Tuning a minibinder against an HTH hxlR-type domain protein

The site on this HTH hxlR-type domain-containing protein from Lactobacillales posed a problem of mixed chemistry. Charged and hydrogen-bonding side chains lay among aromatic and aliphatic ones, spread over helices, strands and a hydrophobic loop. A binder had to cover the greasy patches while giving nearby polar groups suitable partners.

Target sequence: MTALEMSTRHGETCPLDTTLNILNGKWKSIILCRLMNHELRYSELLRSLPGCTRRMLSLQLLQLEHDQIIKKEIDSSFIPIKTSYHLTELGQSLVPIIQAMDNWGANYIKTLNKKKSSNAIVR

Starting minibinder, 67 residues: SQQEKEDYLADAEFTLYSGQMNARENRQLIKEHPPDSKIAKEARRQLRLAQRHIPLDIISIKVQEAQ

The two are predicted to dock like this:
């Protein structure tokens, strides 16, 4: 099921919901960060994602490929066939969005830490 | 080394799985669209590519597992 199909299951289309469905799941934003400047094989991605199981990585990659965010490159001149992934142009356009979300999260964490420090000082 | 064998098998097994899923999707597109449509023509092209790769991926896994 594509991200667009998920967004329209309620009979409505919301562009923000479409974007969130594309990035849906624990690992998709991290995978995009790993592929930002690299073309990587499945095994290289798996090693770069501690705690991600083979099944979870497989599902995330198939969904990202189906949504046209990543592209699989196949070189059949190798035995075994060499397969790797890179971001599409569409996938690259998500990178600034992910970076903005990361920046927002970092600032949010700082806000929480300042509140903890202020409370400690009151004593 | 054992790590290289594990990486090889992980890559090959995922490539096979991904190719089989893509083949299923393209077979469905062929069924759902008129035979001379752009969608059906592209789906047949993609299916032929998968049909060439899937047997090679299977052989690669079997050869590596036998070592």
């Amino acid at each position: 099921m594509t991200a667009l199909e998920m967004s329209t299951r309620h009979g409505e289309t919301c562009p923000l919901d479409t974007t969130l469905n594309i990035l849906n799941g624990k690992w998709k934003s991290i995978i995009l960060c790993r592929l930002m400047n690299h073309e990587l094989r499945y095994s290289e991605l798996l090693r770069s994602l501690p705690g991600c199981t083979r099944r979870m990585l497989s599902l995330q990659l198939l969904q990202l490929e189906h949504d046209q965010i990543i592209k699989k490159e196949i070189d059949s001149s190798f035995i075994p066939i060499k397969t790797s992934y890179h971001l599409t142009e569409l996938g690259q356009s998500l990178v600034p969005i992910i970076q903005a979300m990361d920046n927002w999260g970092a600032n949010y964490i700082k806000t929480l830490n300042k509140k903890k420090s202020s409370n400690a000082i009151v004593r | 080394s054992q790590q290289e064998k594990e990486d090889y098998l992980a890559d090959a097994e995922f490539t096979l799985y991904s190719g089989q899923m893509n083949a299923r999707e393209n077979r469905q597109l062929i069924k759902e669209h008129p035979p001379d449509s752009k969608i059906a023509k592209e789906a047949r092209r993609q299916l032929r590519l998968a049909q060439r790769h899937i047997p090679l991926d299977i052989i690669s896994i079997k050869v590596q597992e036998a070592q």

All structures and binding outcomes here were computed, not measured. Each mutant was compared with the template, meaning the best design up to that point. Residues belong to the binder unless labelled as the target's.

1. Y8->S with L56->I was predicted to be harmless, and the template stayed. Y8 in helix 1 had rested on target P80, a contact serine did not maintain. In helix 2, L56 had packed against target I81, which isoleucine only grazed. Both loop contacts seemed dispensable here.

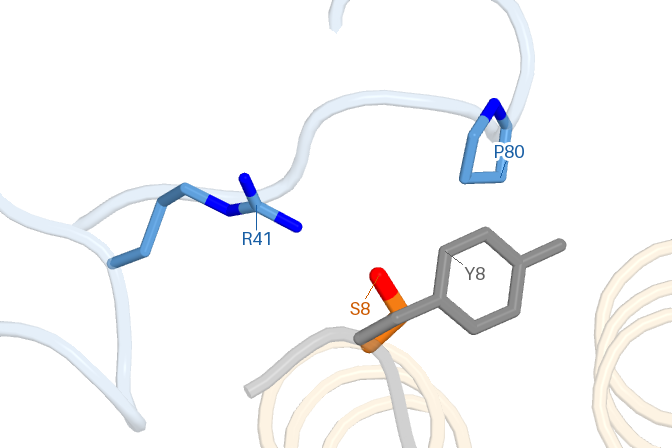
Y8->S near target R41 and P80, with the old side chain gray, the new one orange and target residues blue. Throughout, dashed lines are the polar contacts of just the one model drawn; only those that persist from model to model count as bonds in the text.

2. D11->E with S18->G sharply decreased predicted affinity. In helix 1, D11 had formed a salt bridge with target R41 and hydrogen bonds to the side chain and backbone of target S43, while S18 had hydrogen-bonded to target K72. The mutant could not be placed reliably. Glutamate may have been too long for that network, and glycine lacks a hydroxyl, but their effects were not separated.

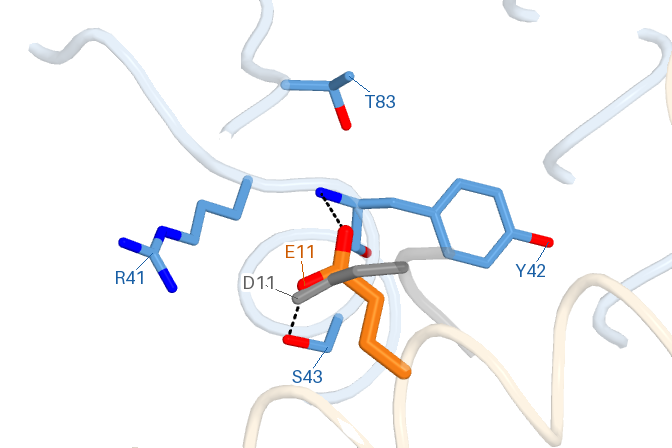
D11->E beside target R41, Y42, S43 and T83.

3. E13->I with F14->Y was predicted to be very harmful. These helix 1 neighbours had different jobs: E13 paired with target R54, and F14 nestled among target Y42, S58, L61 and Y85. No dependable bound structure emerged. Losing the salt bridge, forcing a hydroxyl into a largely hydrophobic pocket, or both could have been responsible.

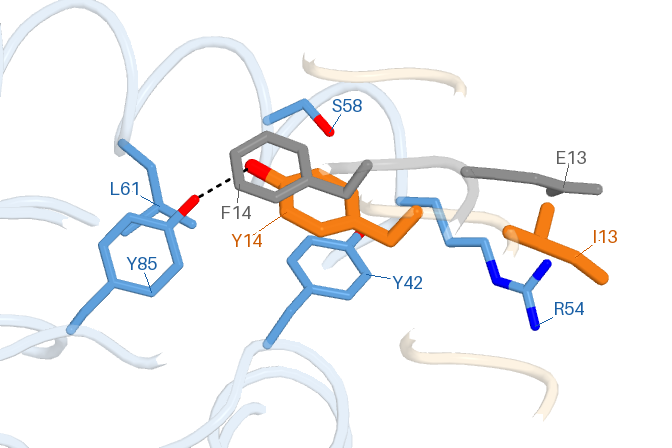
E13->I and F14->Y with target Y42, R54, S58, L61 and Y85.

4. Q46->R left predicted affinity about the same and was not kept. Neither side chain at this helix 2 position made lasting contact with the target, so the added charge apparently found no partner.

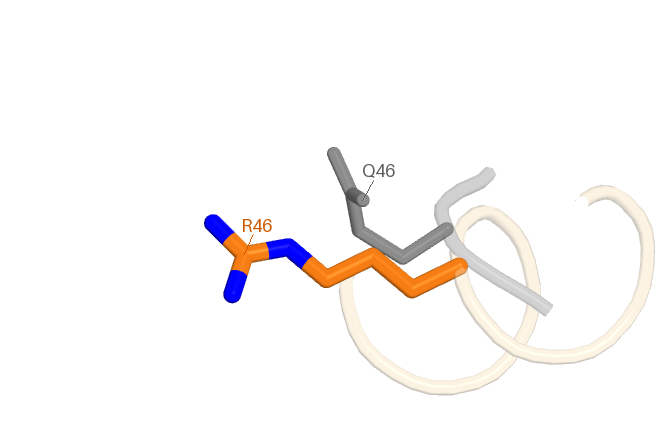
Q46->R, with no target residue near enough to draw.

5. F14->I alone caused a large decrease in predicted affinity. The ring's packing against target Y42, S58, L61 and Y85 gave way to an uncertain binding mode. Isoleucine is hydrophobic too, but shorter and branched near the backbone, which suggested that the pocket needed shape as well as greasiness.

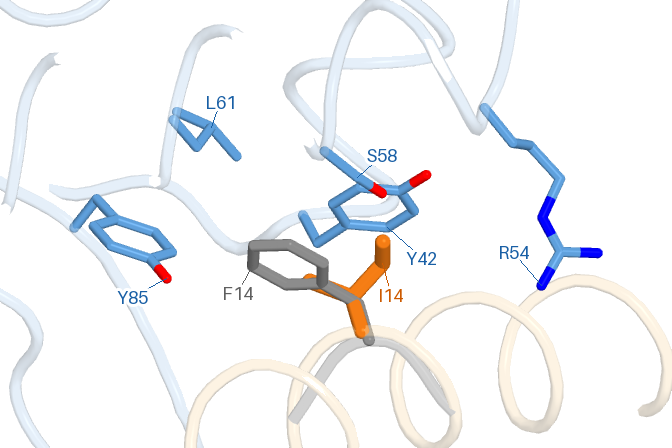
F14->I overlaid on the template's pose, with target Y42, R54, S58, L61 and Y85.

6. S18->W was predicted to be harmful. Serine had hydrogen-bonded to target K72, whereas the tryptophan mutant had no well-defined placement. A bulky indole probably fitted poorly where a small hydroxyl had met a charged surface.

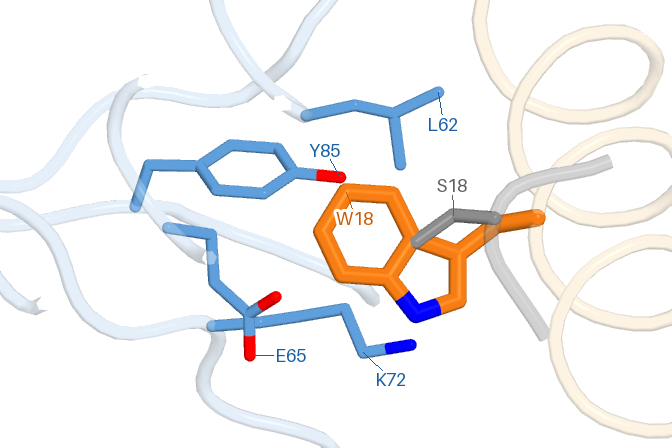
S18->W among target L62, E65, K72 and Y85.

7. Y8->T with M21->V increased predicted affinity, and this mutant became the template. Threonine preserved the contact with target P80. Further along helix 1, valine settled against target L62, which methionine had only brushed. F14 also reached target L62, while D11 lost its packing on target S43 but kept the hydrogen bonds. Better coverage of that leucine was a plausible cause, though neither substitution was tested alone.

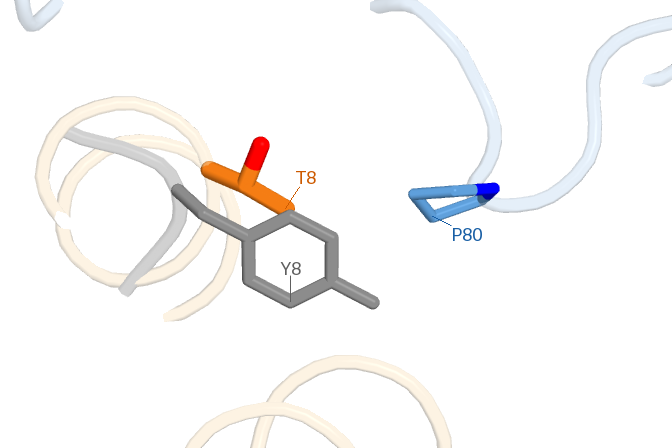
Y8->T next to target P80.

8. With E25->M, predicted affinity decreased steeply. E25, in helix 1, made only glancing contact with target H66 in this template, and the mutant gave no trustworthy complex. So slight a contact did not explain so large a loss.

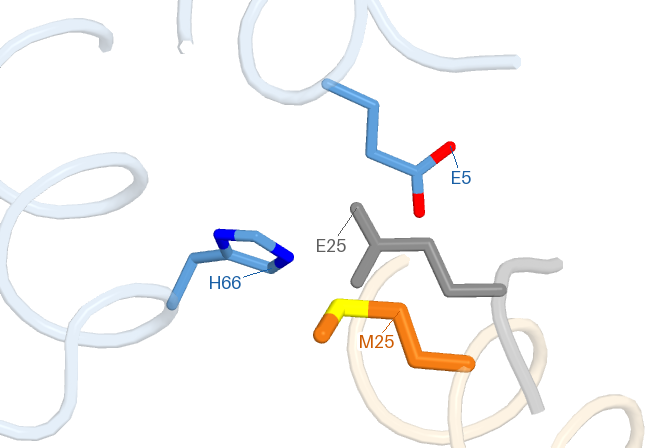
E25->M with target E5 and H66.

9. Y17->L was predicted to be helpful and was carried forward. Both side chains lay against target L62 from helix 1, so the contact changes were elsewhere: S18 gained a hydrogen bond to target E65, and H53 in helix 2 lost its packing on target I81. The smaller leucine may have let helix 1 seat more comfortably.

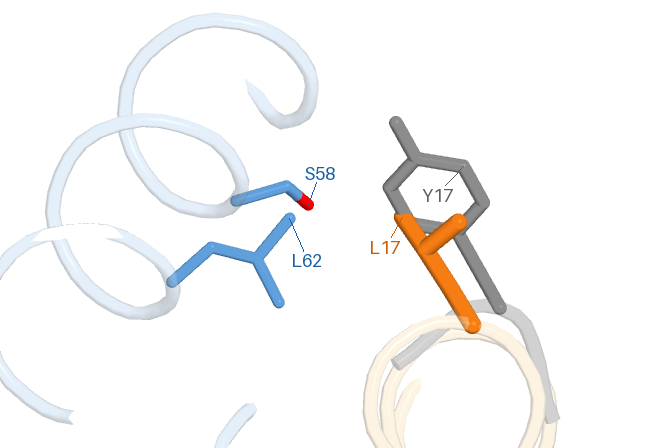
Y17->L beside target S58 and L62.

10. D11->W was predicted to be severely harmful. The aspartate had tied target R41 and S43 into a polar network, and with tryptophan the binder's position became uncertain. An indole offers neither the negative charge nor the acceptor oxygens, and its bulk probably added crowding.

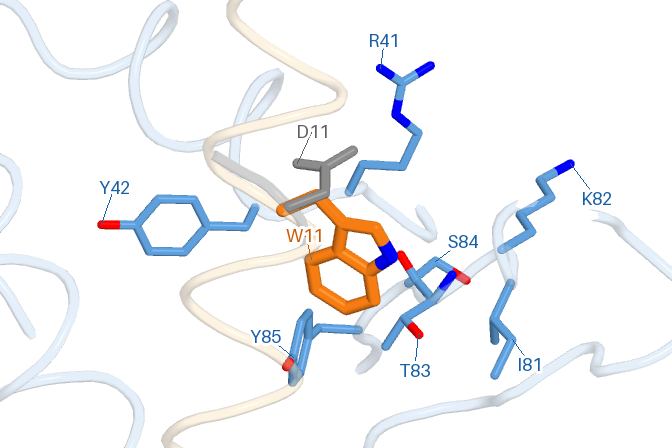
D11->W overlaid on the template's pose, near target R41, Y42, I81, T83 and Y85.

11. F14->R with S18->Y greatly decreased predicted affinity. F14 had filled the pocket that now included target L62, and S18 had linked target E65 and K72. No reliable arrangement replaced these contacts. Burying a charge and enlarging a small polar residue could each have been costly.

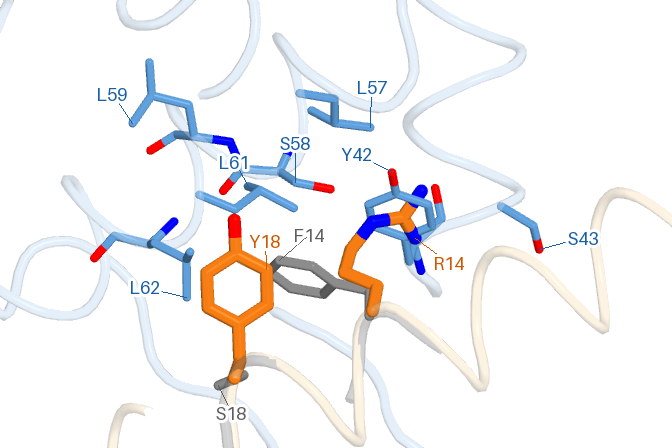
F14->R and S18->Y overlaid on the template's pose, near target Y42, S58, L61 and L62.

12. F14->L was predicted to be very harmful. Phenylalanine had contacted target Y42, S58, L61, L62 and Y85, but the leucine mutant did not dock convincingly. Leucine branches further from the backbone than isoleucine, so the shortcoming they shared was probably the absence of a broad, flat ring.

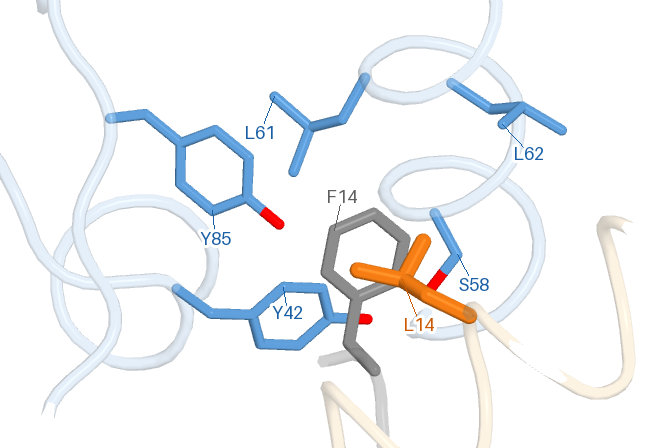
F14->L among target Y42, S58, L61, L62 and Y85.

13. G19->N increased predicted affinity and entered the template. Glycine in helix 1 had scarcely reached target K72, whereas asparagine hydrogen-bonded to it. Hydrogen bonds also appeared from T15 to target T83 and from S60 to the backbone of target I81. These gains apparently outweighed losing a salt bridge between D7 and target R41 and the packing of L56 on target I81.

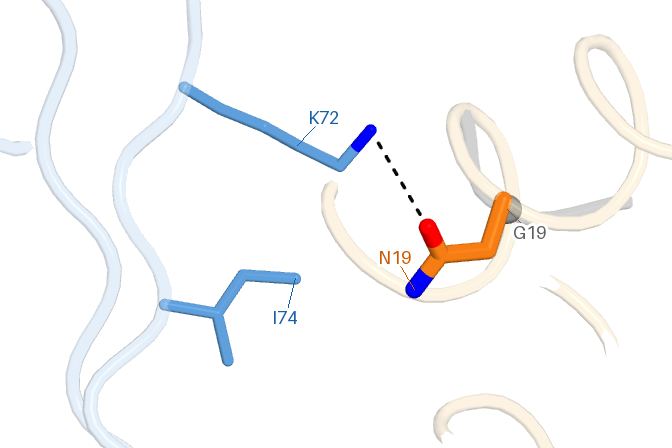
G19->N near target K72 and I74.

14. For D11->S with E13->Y, the predicted decrease in affinity was large. The two acids had formed salt bridges with target R41 and R54, respectively, and the mutant's binding mode was unresolved. Neutral hydroxyls were probably poor partners for those arginines, although the share owed to each substitution remained unknown.

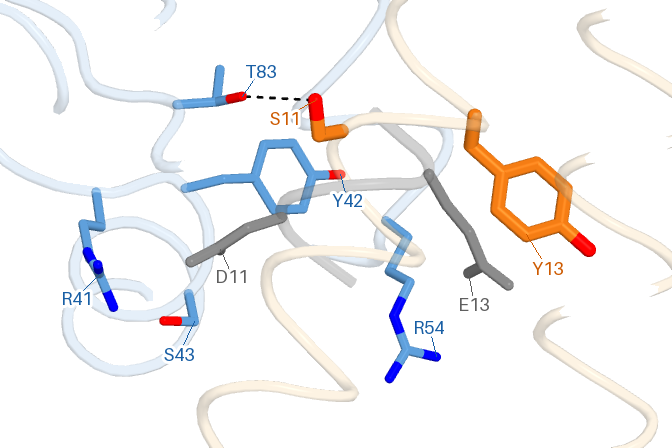
D11->S and E13->Y with target R41, Y42, S43, R54 and T83.

15. E25->A was predicted to be harmful. In this template the glutamate hydrogen-bonded to target H66, while alanine made no persistent contact. Together with the methionine result, this suggested that the position needed a polar group with enough reach.

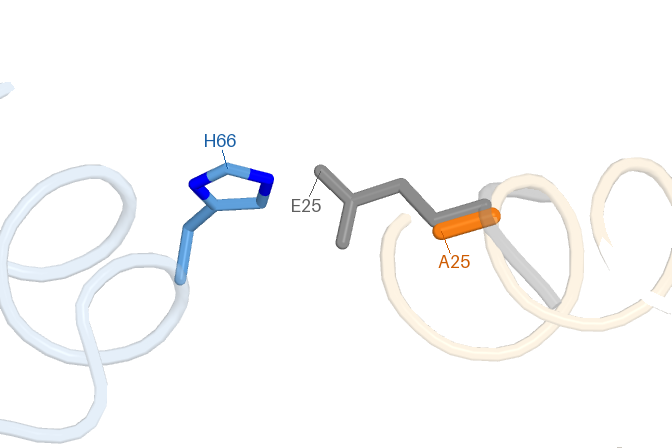
E25->A beside target H66.

16. L17->H was predicted to be harmless, and leucine stayed. Histidine leaned on target L62 as leucine and tyrosine had. The position seemed to tolerate some polarity, perhaps preferring side chains smaller than tyrosine.

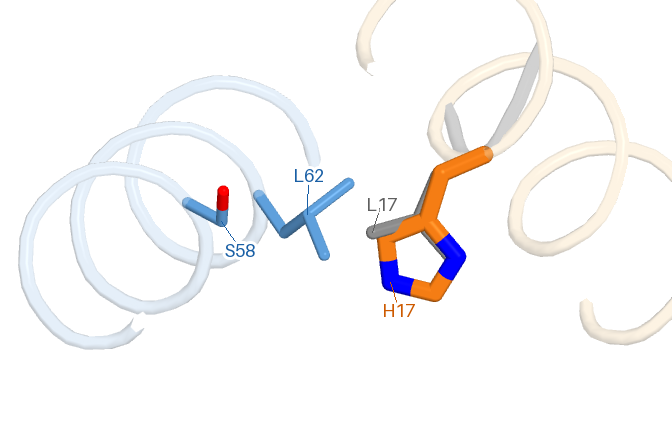
L17->H with target S58 and L62.

17. F14->R with D57->I strongly decreased predicted affinity. F14 had occupied its pocket, while D57 in helix 2 had merely skimmed target I81, and the mutant could not be positioned with confidence. Earlier results at position 14 made arginine the likelier cause, but D57->I was never tried alone.

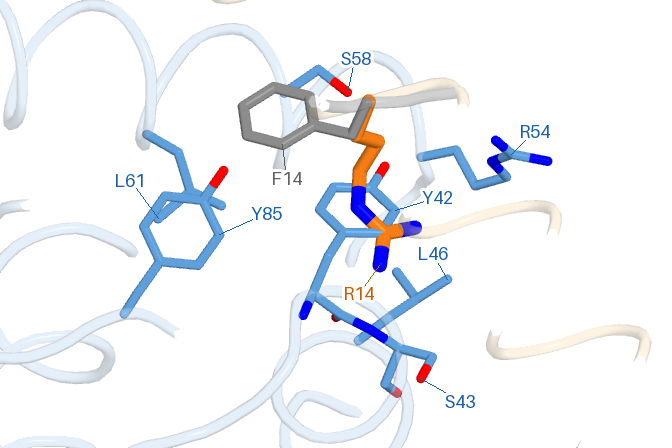
F14->R overlaid on the template's pose, near target Y42, R54, S58, L61 and Y85.

18. S60->M left predicted affinity essentially unchanged and was not adopted. From helix 2, methionine still touched target P80 but gave up serine's hydrogen bond to the backbone of target I81. The salt bridge from E4 to target R41 and the hydrogen bond from T15 to target T83 also disappeared. The contacts did not show what offset these losses.

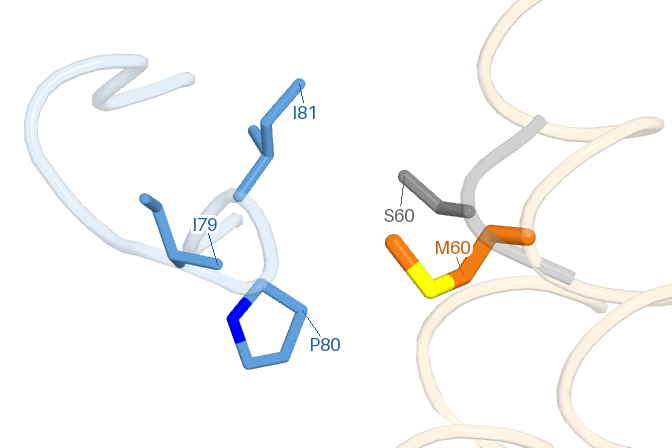
S60->M beside target I79, P80 and I81.

19. A12->L with D57->A was predicted to be helpful, and both were kept. A12 in helix 1 had made no stable contact, whereas leucine reached target P80 and I81. Position 57 still only grazed target I81, L56 regained its packing there, and N19 lost its hydrogen bond to target K72. Fuller burial of the hydrophobic loop may have helped, as may removing a charge beside it.

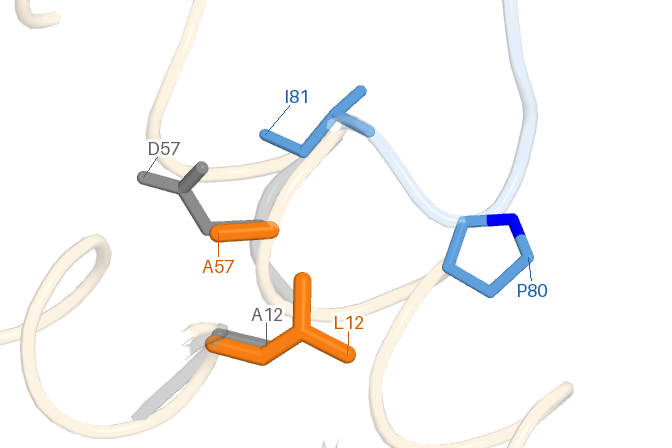
A12->L and D57->A with target P80 and I81.

Mutant 19 was the best design overall, with predicted affinity far above the start and a confidently modelled interface. It carried Y8->T, A12->L, Y17->L, G19->N, M21->V and D57->A.

Final sequence: SQQEKEDTLADLEFTLLSNQVNARENRQLIKEHPPDSKIAKEARRQLRLAQRHIPLAIISIKVQEAQ

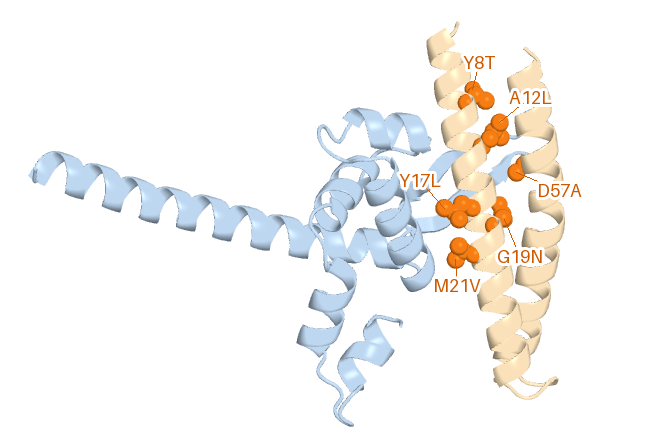
The final complex, with the target pale blue, the binder pale orange and side chains that differ from the start as orange spheres.

The predictions favored an interface carried mainly by helix 1, with phenylalanine at 14 in the pocket lined by target Y42, S58, L61, L62 and Y85. Around it they favored matched polar groups: aspartate at 11 for target R41 and S43, serine at 18 for target E65 and K72, and glutamate at 25 for target H66. Glutamate at 13 suited target R54, though it was only changed alongside other substitutions. Asparagine at 19 was preferred to glycine, even if its hydrogen bond did not persist.

For the greasy patches, the favored designs placed modest side chains at 17 and 21 against target L62, and leucine at 12 against target P80 and I81, with more forgiving support from helix 2. The predictions argued against aliphatic or charged replacements at 14, bulky rings at 11 or 18, and nonpolar side chains at 25.